# A helical minibinder against acyl carrier protein

The starting design is a 75-residue minibinder that lays two helices against its target, acyl carrier protein. Every structure and binding effect described here comes from prediction rather than measurement.

Target sequence: MTAAPFTLDDLKRVLLEGSGAPEGVDLDAADVPDTEFEQLGYDSLALLETASRIEREYGIELDESVVGDATTPRAFVAAVAAHAA

Starting design: SLLGRRFWAAIRALLADYERSLRKADERTAGRSAREQRRLRQRVRRFLRHRFLMLQRAYRAAVRAERRRNGLPPQ

In silico complex, binder last:
């Protein structure tokens, strides 16, 4: 039995469960994975909240740098996946 | 880093307080309109954001002070 990798779909679900989608933003749009979180309407607090939810749900410990260094959804997913290995 | 781990721990504590405040807000608005509940929850969220910005400011100042003591350029 192996843990499933953390994916963009997982991140979208966690964002919706916590902060929700910002006004006028479709998280399923093709450009979203490479759009900066701030441009999408997520601030640092929303990202830290998301990271904390991921820690609880997946039973992992994330580094504080994940939020500071991963400015797009694709980068965030990659950073989380690296910590979960 | 030690400063980074302390910051993250403070963030976790702040978020736990936020969740408790949301539960209290929901209890206070039990039986009231959805609009009233949303307004109180938004006020709780704004207070959280204020607290977060103060905490983040303190953290960044602590990092800068540590770098100065170690002879490193400011970030």
């Amino acid at each position: 039995m192996t843990a499933a990798p953390f994916t963009l779909d997982d991140l979208k679900r966690v964002l919706l469960e916590g902060s929700g989608a910002p006004e006028g933003v479709d998280l399923d749009a093709a450009d979203v994975p490479d759009t900066e979180f701030e441009q999408l309407g997520y601030d640092s607090l929303a990202l830290l909240e998301t990271a904390s939810r991921i820690e609880r749900e997946y039973g992992i410990e994330l580094d504080e740098s994940v939020v500071g260094d991963a400015t797009t959804p694709r980068a965030f997913v990659a950073a989380v996946a690296a910590h979960a290995a | 880093s030690l400063l980074g781990r302390r910051f993250w721990a403070a963030i976790r504590a702040l978020l736990a307080d936020y969740e408790r405040s949301l539960r209290k807000a929901d209890e206070r608005t039990a039986g009231r309109s959805a609009r009233e509940q949303r307004r109180l929850r938004q006020r709780v969220r704004r207070f959280l954001r204020h607290r977060f910005l103060m905490l983040q400011r303190a953290y960044r100042a602590a990092v800068r002070a540590e770098r100065r003591r170690n002879g490193l350029p400011p970030q």

On binder helix 1, W8 rests against target L48, A51, S52 and E55, and hydrogen bonds to E55 and the backbone of L62. Binder I11 touches target L48, and binder L15 touches target E49. Binder R12 and E19 form salt bridges with target E55 and R56, respectively.

On helix 2, binder R45 and R49 pair with target E49 and D43. Binder L48 meets target L45, while binder F52 covers target S44, L45 and L48. Each mutant is compared with the parent sequence, meaning the best design so far.

## The charged positions

Does E27R weaken or strengthen the binder's grip? Neither: the predicted grip is essentially unchanged. This helix 1 position makes no lasting contact with the target as either glutamate or arginine, which probably explains why reversing its charge matters so little. The parent sequence keeps E27.

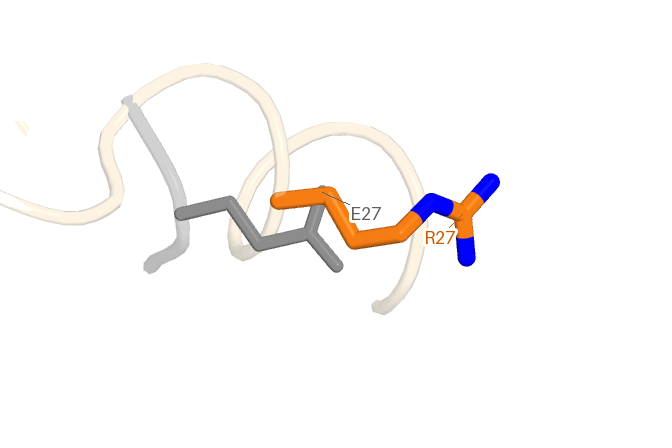
E27R, with no target residue near enough to draw; close-ups show old side chains in gray, new ones in orange and target residues in blue. Dashes in these pictures mark polar contacts in a single prediction; the text follows the consensus of the predictions, so the two can differ.

Does R49L make the association less stable? Yes, the modelled association becomes less stable. Leucine cannot replace the salt bridge from binder R49 to target D43. That loss may matter in this sequence, but the mutant has no reliable placement to inspect, and it is set aside.

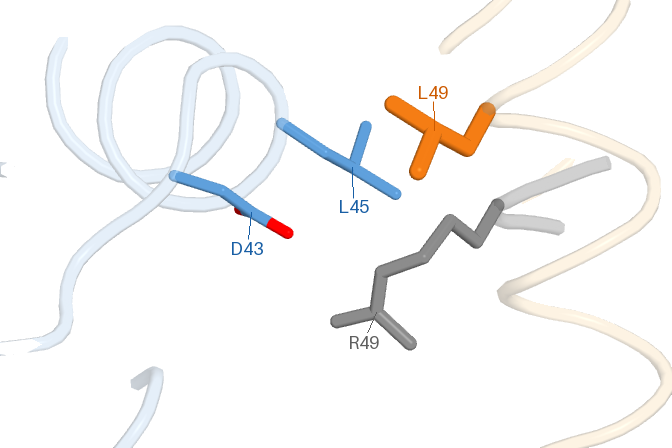
R49L, with target D43 and L45.

Does R12K help or harm binding? It is predicted to help a great deal. Lysine keeps the salt bridge that arginine makes with target E55, while binder F7 gains contact with target E64, and binder W8 with target L62. The smaller charged group may let its neighbours settle, though the contacts hardly explain so large a gain. This mutant becomes the parent sequence.

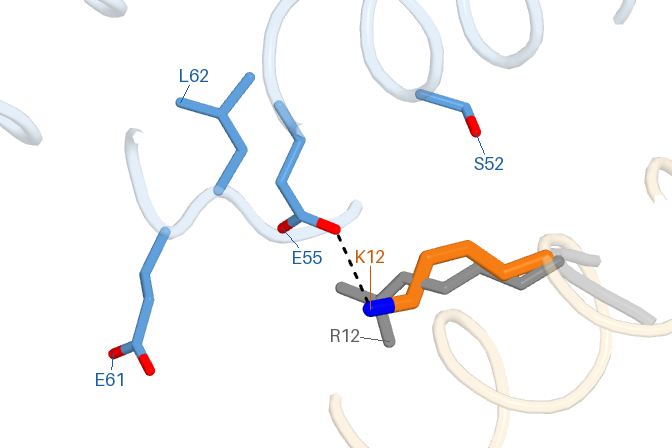
R12K, with target S52, E55, E61 and L62.

What is the consequence of E19I for binding? Predicted binding is sharply reduced. Binder E19 pairs with target R56, whereas isoleucine offers that positive charge only hydrocarbon. The mutant finds no dependable pose, so blaming the lost pair remains a guess. E19 stays.

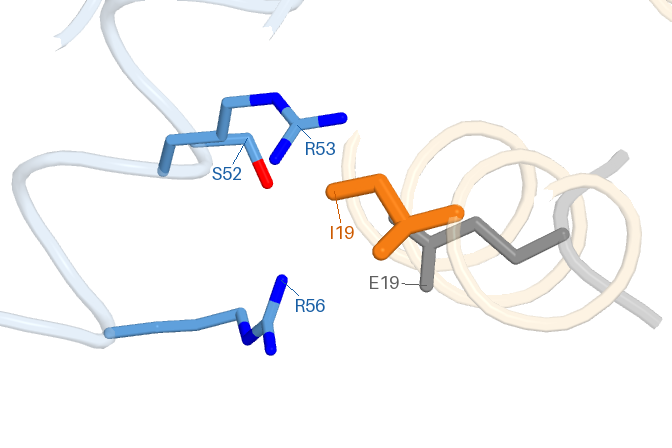
E19I, with target S52, R53 and R56.

Taken together, are F7V, K12R and R49Q positive, negative or null for affinity? Strongly negative, by prediction. In the parent sequence, binder F7 touches target L48 and E64, binder K12 pairs with target E55, and binder R49 pairs with target D43 while touching L45. The mutant shrinks a side chain, reverses the earlier lysine substitution and removes a charge. It cannot be placed reliably, no single substitution can take the blame, and none is kept.

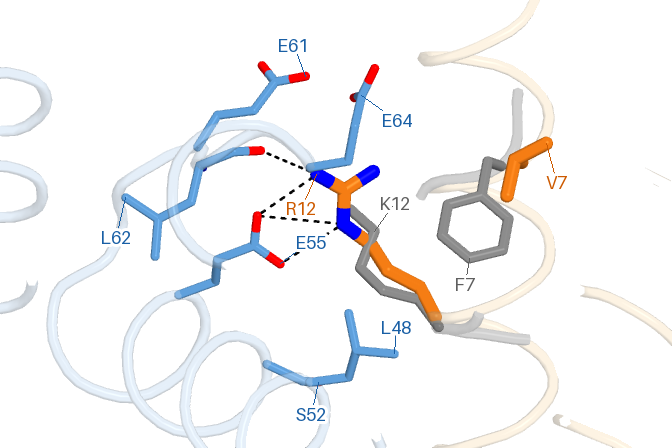
K12R and F7V, with target L48, S52, E55, E61, L62 and E64.

With K12 now in place, does R49L weaken or strengthen the grip? It greatly weakens the computed grip. Where arginine pairs with target D43, leucine only grazes target D43, S44 and L45. Binder R45 switches from target E49 to D43, and binder L48 loses target L45. New contacts from binder L15 and Y18 apparently do not compensate in this setting, so the parent sequence stands.

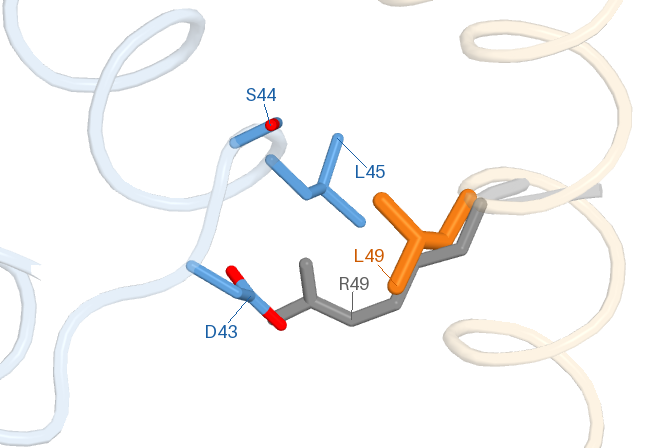
R49L, with the old binder laid onto the new pose beside target D43, S44 and L45.

## Around target L48

Does W8N make the association less stable? Yes, it is expected to be far less stable. The ring of binder W8 spans target L48, A51, S52, E55, L62 and D63, and the residue hydrogen bonds to the target as well. Asparagine can form hydrogen bonds but is probably too small to cover that surface. No trustworthy pose emerges, and W8 stays.

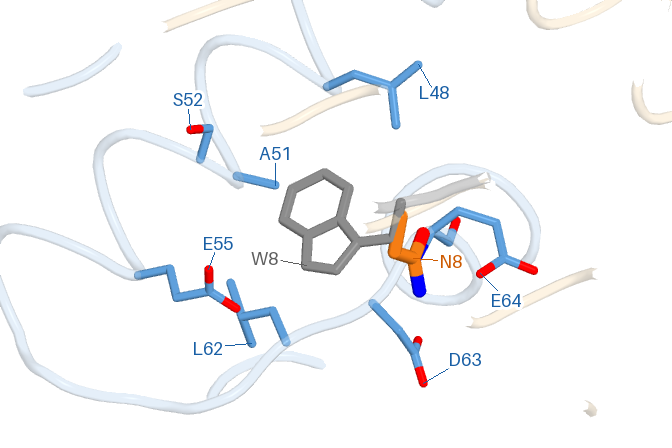
W8N laid onto the earlier design's pose, with target L48, A51, S52, E55, L62, D63 and E64.

Does F52Y help or harm binding? Neither, really, in the model. Tyrosine preserves the ring's contacts with target L45 and L48, and turns the contact with target S44 into a hydrogen bond. That bond may merely repay the cost of taking a hydroxyl out of water. The parent sequence keeps F52.

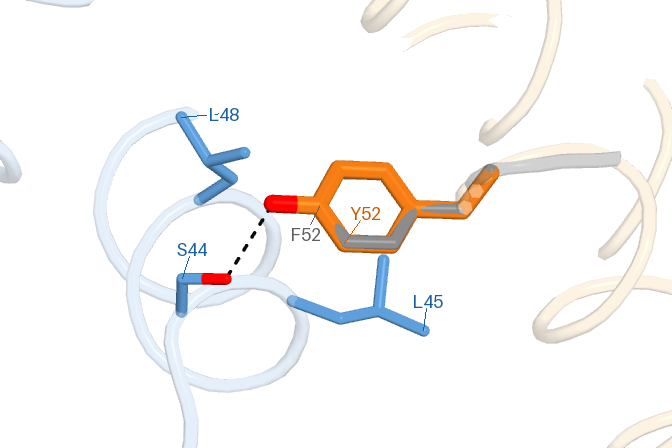
F52Y, with target S44, L45 and L48.

What does I11A mean for binding? Predicted binding is enhanced. Alanine still touches target L48, which binder L15 now reaches too. Binder W8 trades its packing against target S52 and E55 for E64 and V67, so less bulk may let the helix seat differently. The bridge from binder E19 to target R56 disappears, suggesting that this pair is dispensable here. I11A joins the parent sequence.

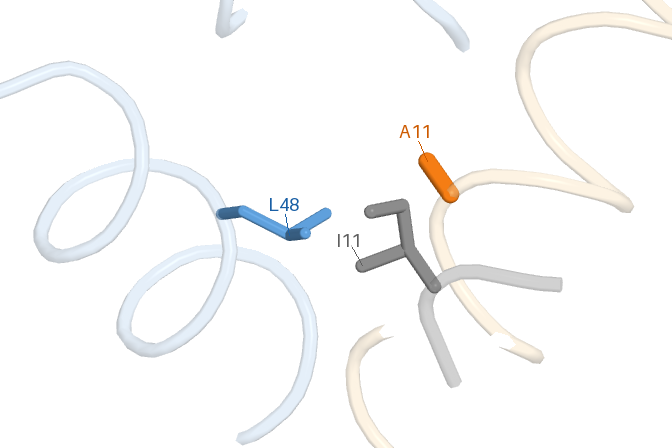
I11A, with target L48.

## Facing target E55 and E64

Would you rate K12R, in this parent sequence, as positive, negative or null for affinity? Most likely null, according to the prediction. Both side chains form the salt bridge with target E55. Lysine's earlier advantage therefore seems to depend on its surroundings, perhaps on the bulk at binder position 11. K12 is retained.

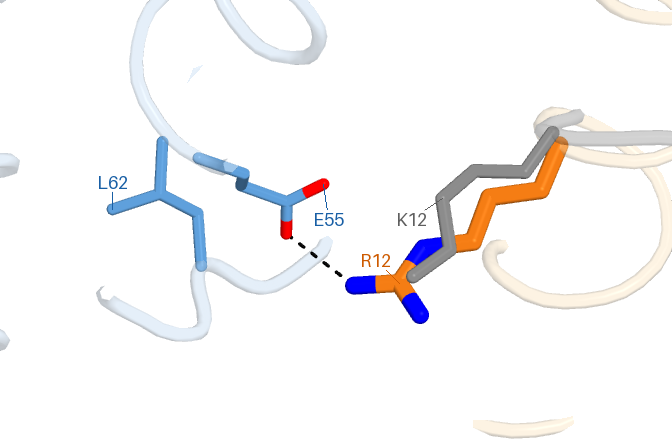
K12R, with target E55 and L62.

Does F7M weaken or strengthen the grip? Neither, as the modelled grip is about the same. Flexible, nonpolar methionine lies against target E64 just as phenylalanine does, so a ring seems unnecessary here. Binder W8 and R49 gain packing against target E55 and D43, respectively, while binder F52 loses target L45. F7 stays.

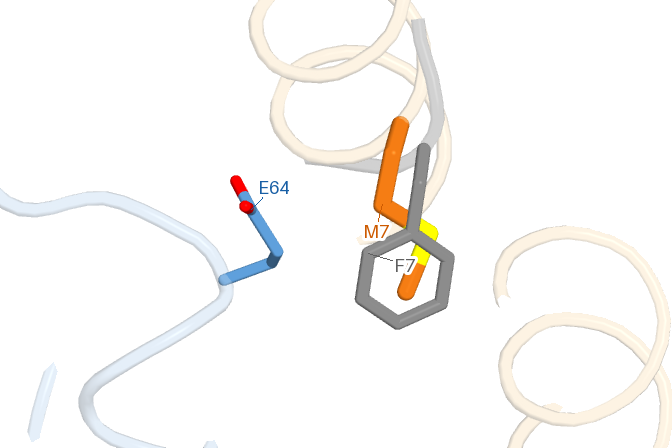
F7M, with target E64.

## Along the two binder helices

Do A11S, L48S and R49L together make the association less stable? No, the predicted association becomes more stable. Binder S11 keeps alanine's contact with target L48, and binder S48, like the leucine before it, only brushes target L45. Binder L49 gives up the salt bridge but rests against target D43 and L45. Elsewhere, binder W8 gains target V66, and binder F52 loses target L45.

Binder R45 pairs with target D43 in this mutant, but it also does so in an unfavorable R49L mutant, so that pairing alone cannot explain the result. No one substitution can claim the credit, and all three enter the parent sequence.

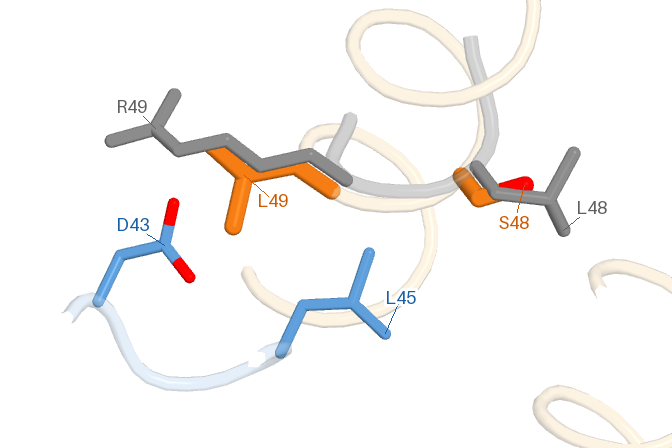
R49L and L48S, with target D43 and L45.

Does R45H help or harm binding? It is predicted to harm it severely. Binder R45 pairs with target D43 and leans on target L45, whereas histidine holds no persistent contact and the binder sits differently. Shorter and mostly neutral, histidine probably cannot satisfy the aspartate, and position 49 no longer has a charge to offer. R45 stays.

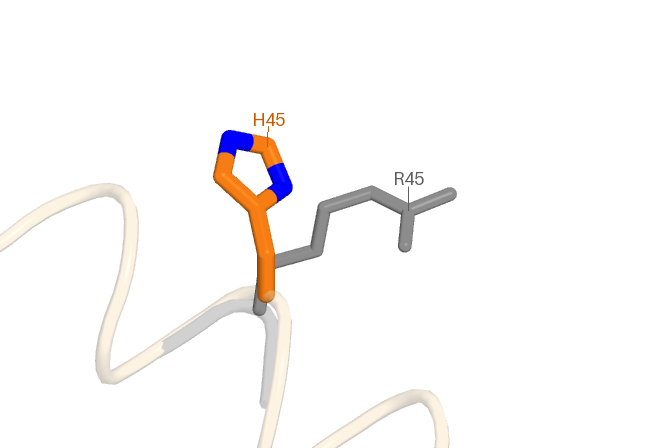
R45H, with the old binder laid onto the new pose and no target residue near enough to draw.

How would you sum up the effect of W8R on binding? Computed binding is reduced. Arginine forms a salt bridge with target E55, keeps the hydrogen bond to the backbone of target L62 and still touches D63. However, it loses tryptophan's packing against target L48, A51, L62, E64, V66 and V67, and binder F7 loses target V67. As with asparagine, polar bonding seems a poor replacement for a broad ring. W8 is retained.

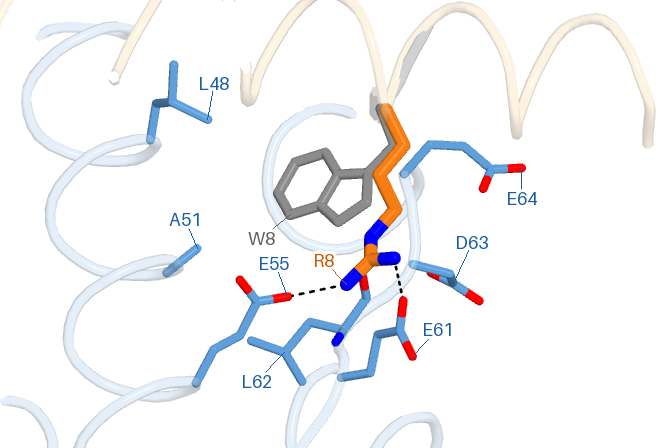
W8R, with target L48, A51, E55, E61, L62, D63 and E64.

Is F52P positive, negative or null for affinity? It is expected to be strongly negative. Binder F52 covers target S44, L48 and V67, while the mutant has no credible docked position. Proline removes the ring and lacks the backbone hydrogen that helps hold a helix together, so either loss could be responsible. F52 stays.

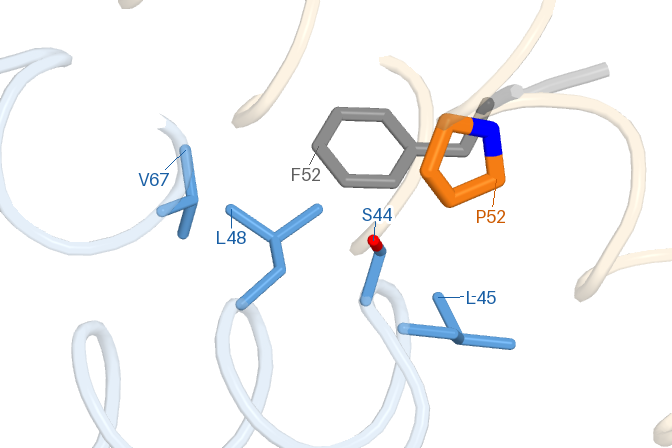
F52P laid onto the earlier design's pose, with target S44, L45, L48 and V67.

Do A9P, A16R and P74A together weaken or strengthen the grip? They greatly weaken the predicted grip. None of the original residues holds a steady contact with the target, and the mutant cannot be placed with confidence, so contacts offer no explanation. Proline may distort helix 1 beside binder W8, but its effect cannot be separated from the new charge at position 16 or the loop change at position 74. None is carried forward.

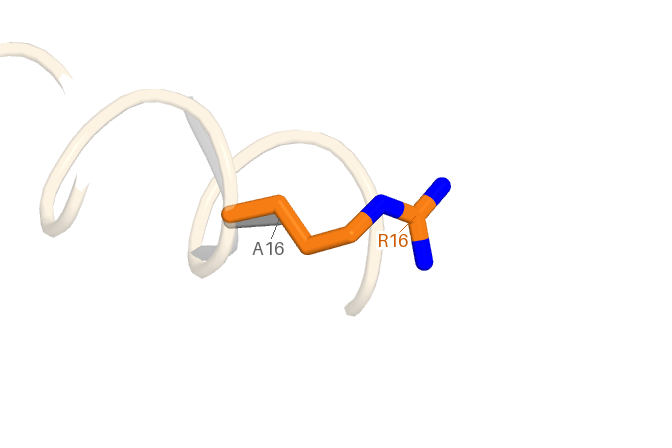
A16R laid onto the earlier design's pose, with no target residue near enough to draw.

## The whole interface

The best design overall carries I11S, R12K, L48S and R49L, and its predicted binding is far better than that of the start.

Final design: SLLGRRFWAASKALLADYERSLRKADERTAGRSAREQRRLRQRVRRFSLHRFLMLQRAYRAAVRAERRRNGLPPQ

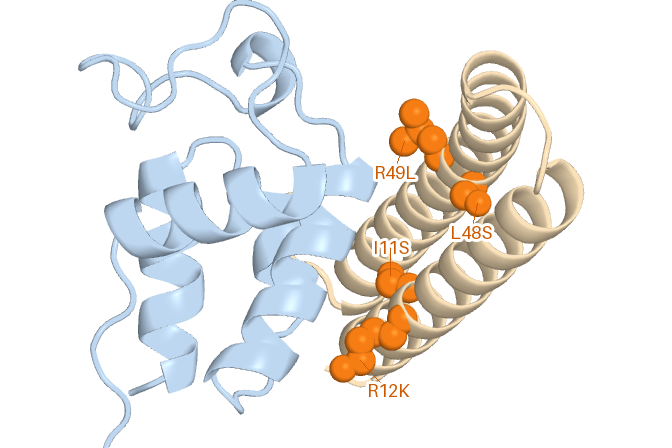
The final complex, with the target in pale blue, the binder in pale orange and side chains that differ from the start as orange spheres.

What, then, does this target want from a binder? The predictions favor a broad aromatic side chain on each helix. Tryptophan at binder position 8 reaches from target L48 to V67 and hydrogen bonds to target E55 and the L62 backbone. Phenylalanine at position 52 covers target S44 and L48, and tyrosine does about as well where tried. Binder F7, L15, Y18 and Y59 extend the packing, while binder Q56 hydrogen bonds to target S44 and the V67 backbone.

Around these, the predictions favor a positive charge at binder position 12 for target E55, arginine at position 45 for target D43, and a small residue at position 11. Leucine at position 49 is favored only in the company of S11 and S48. They argue against trading W8 for a polar side chain, E19 for isoleucine or R45 for histidine, and against putting proline into either binding helix.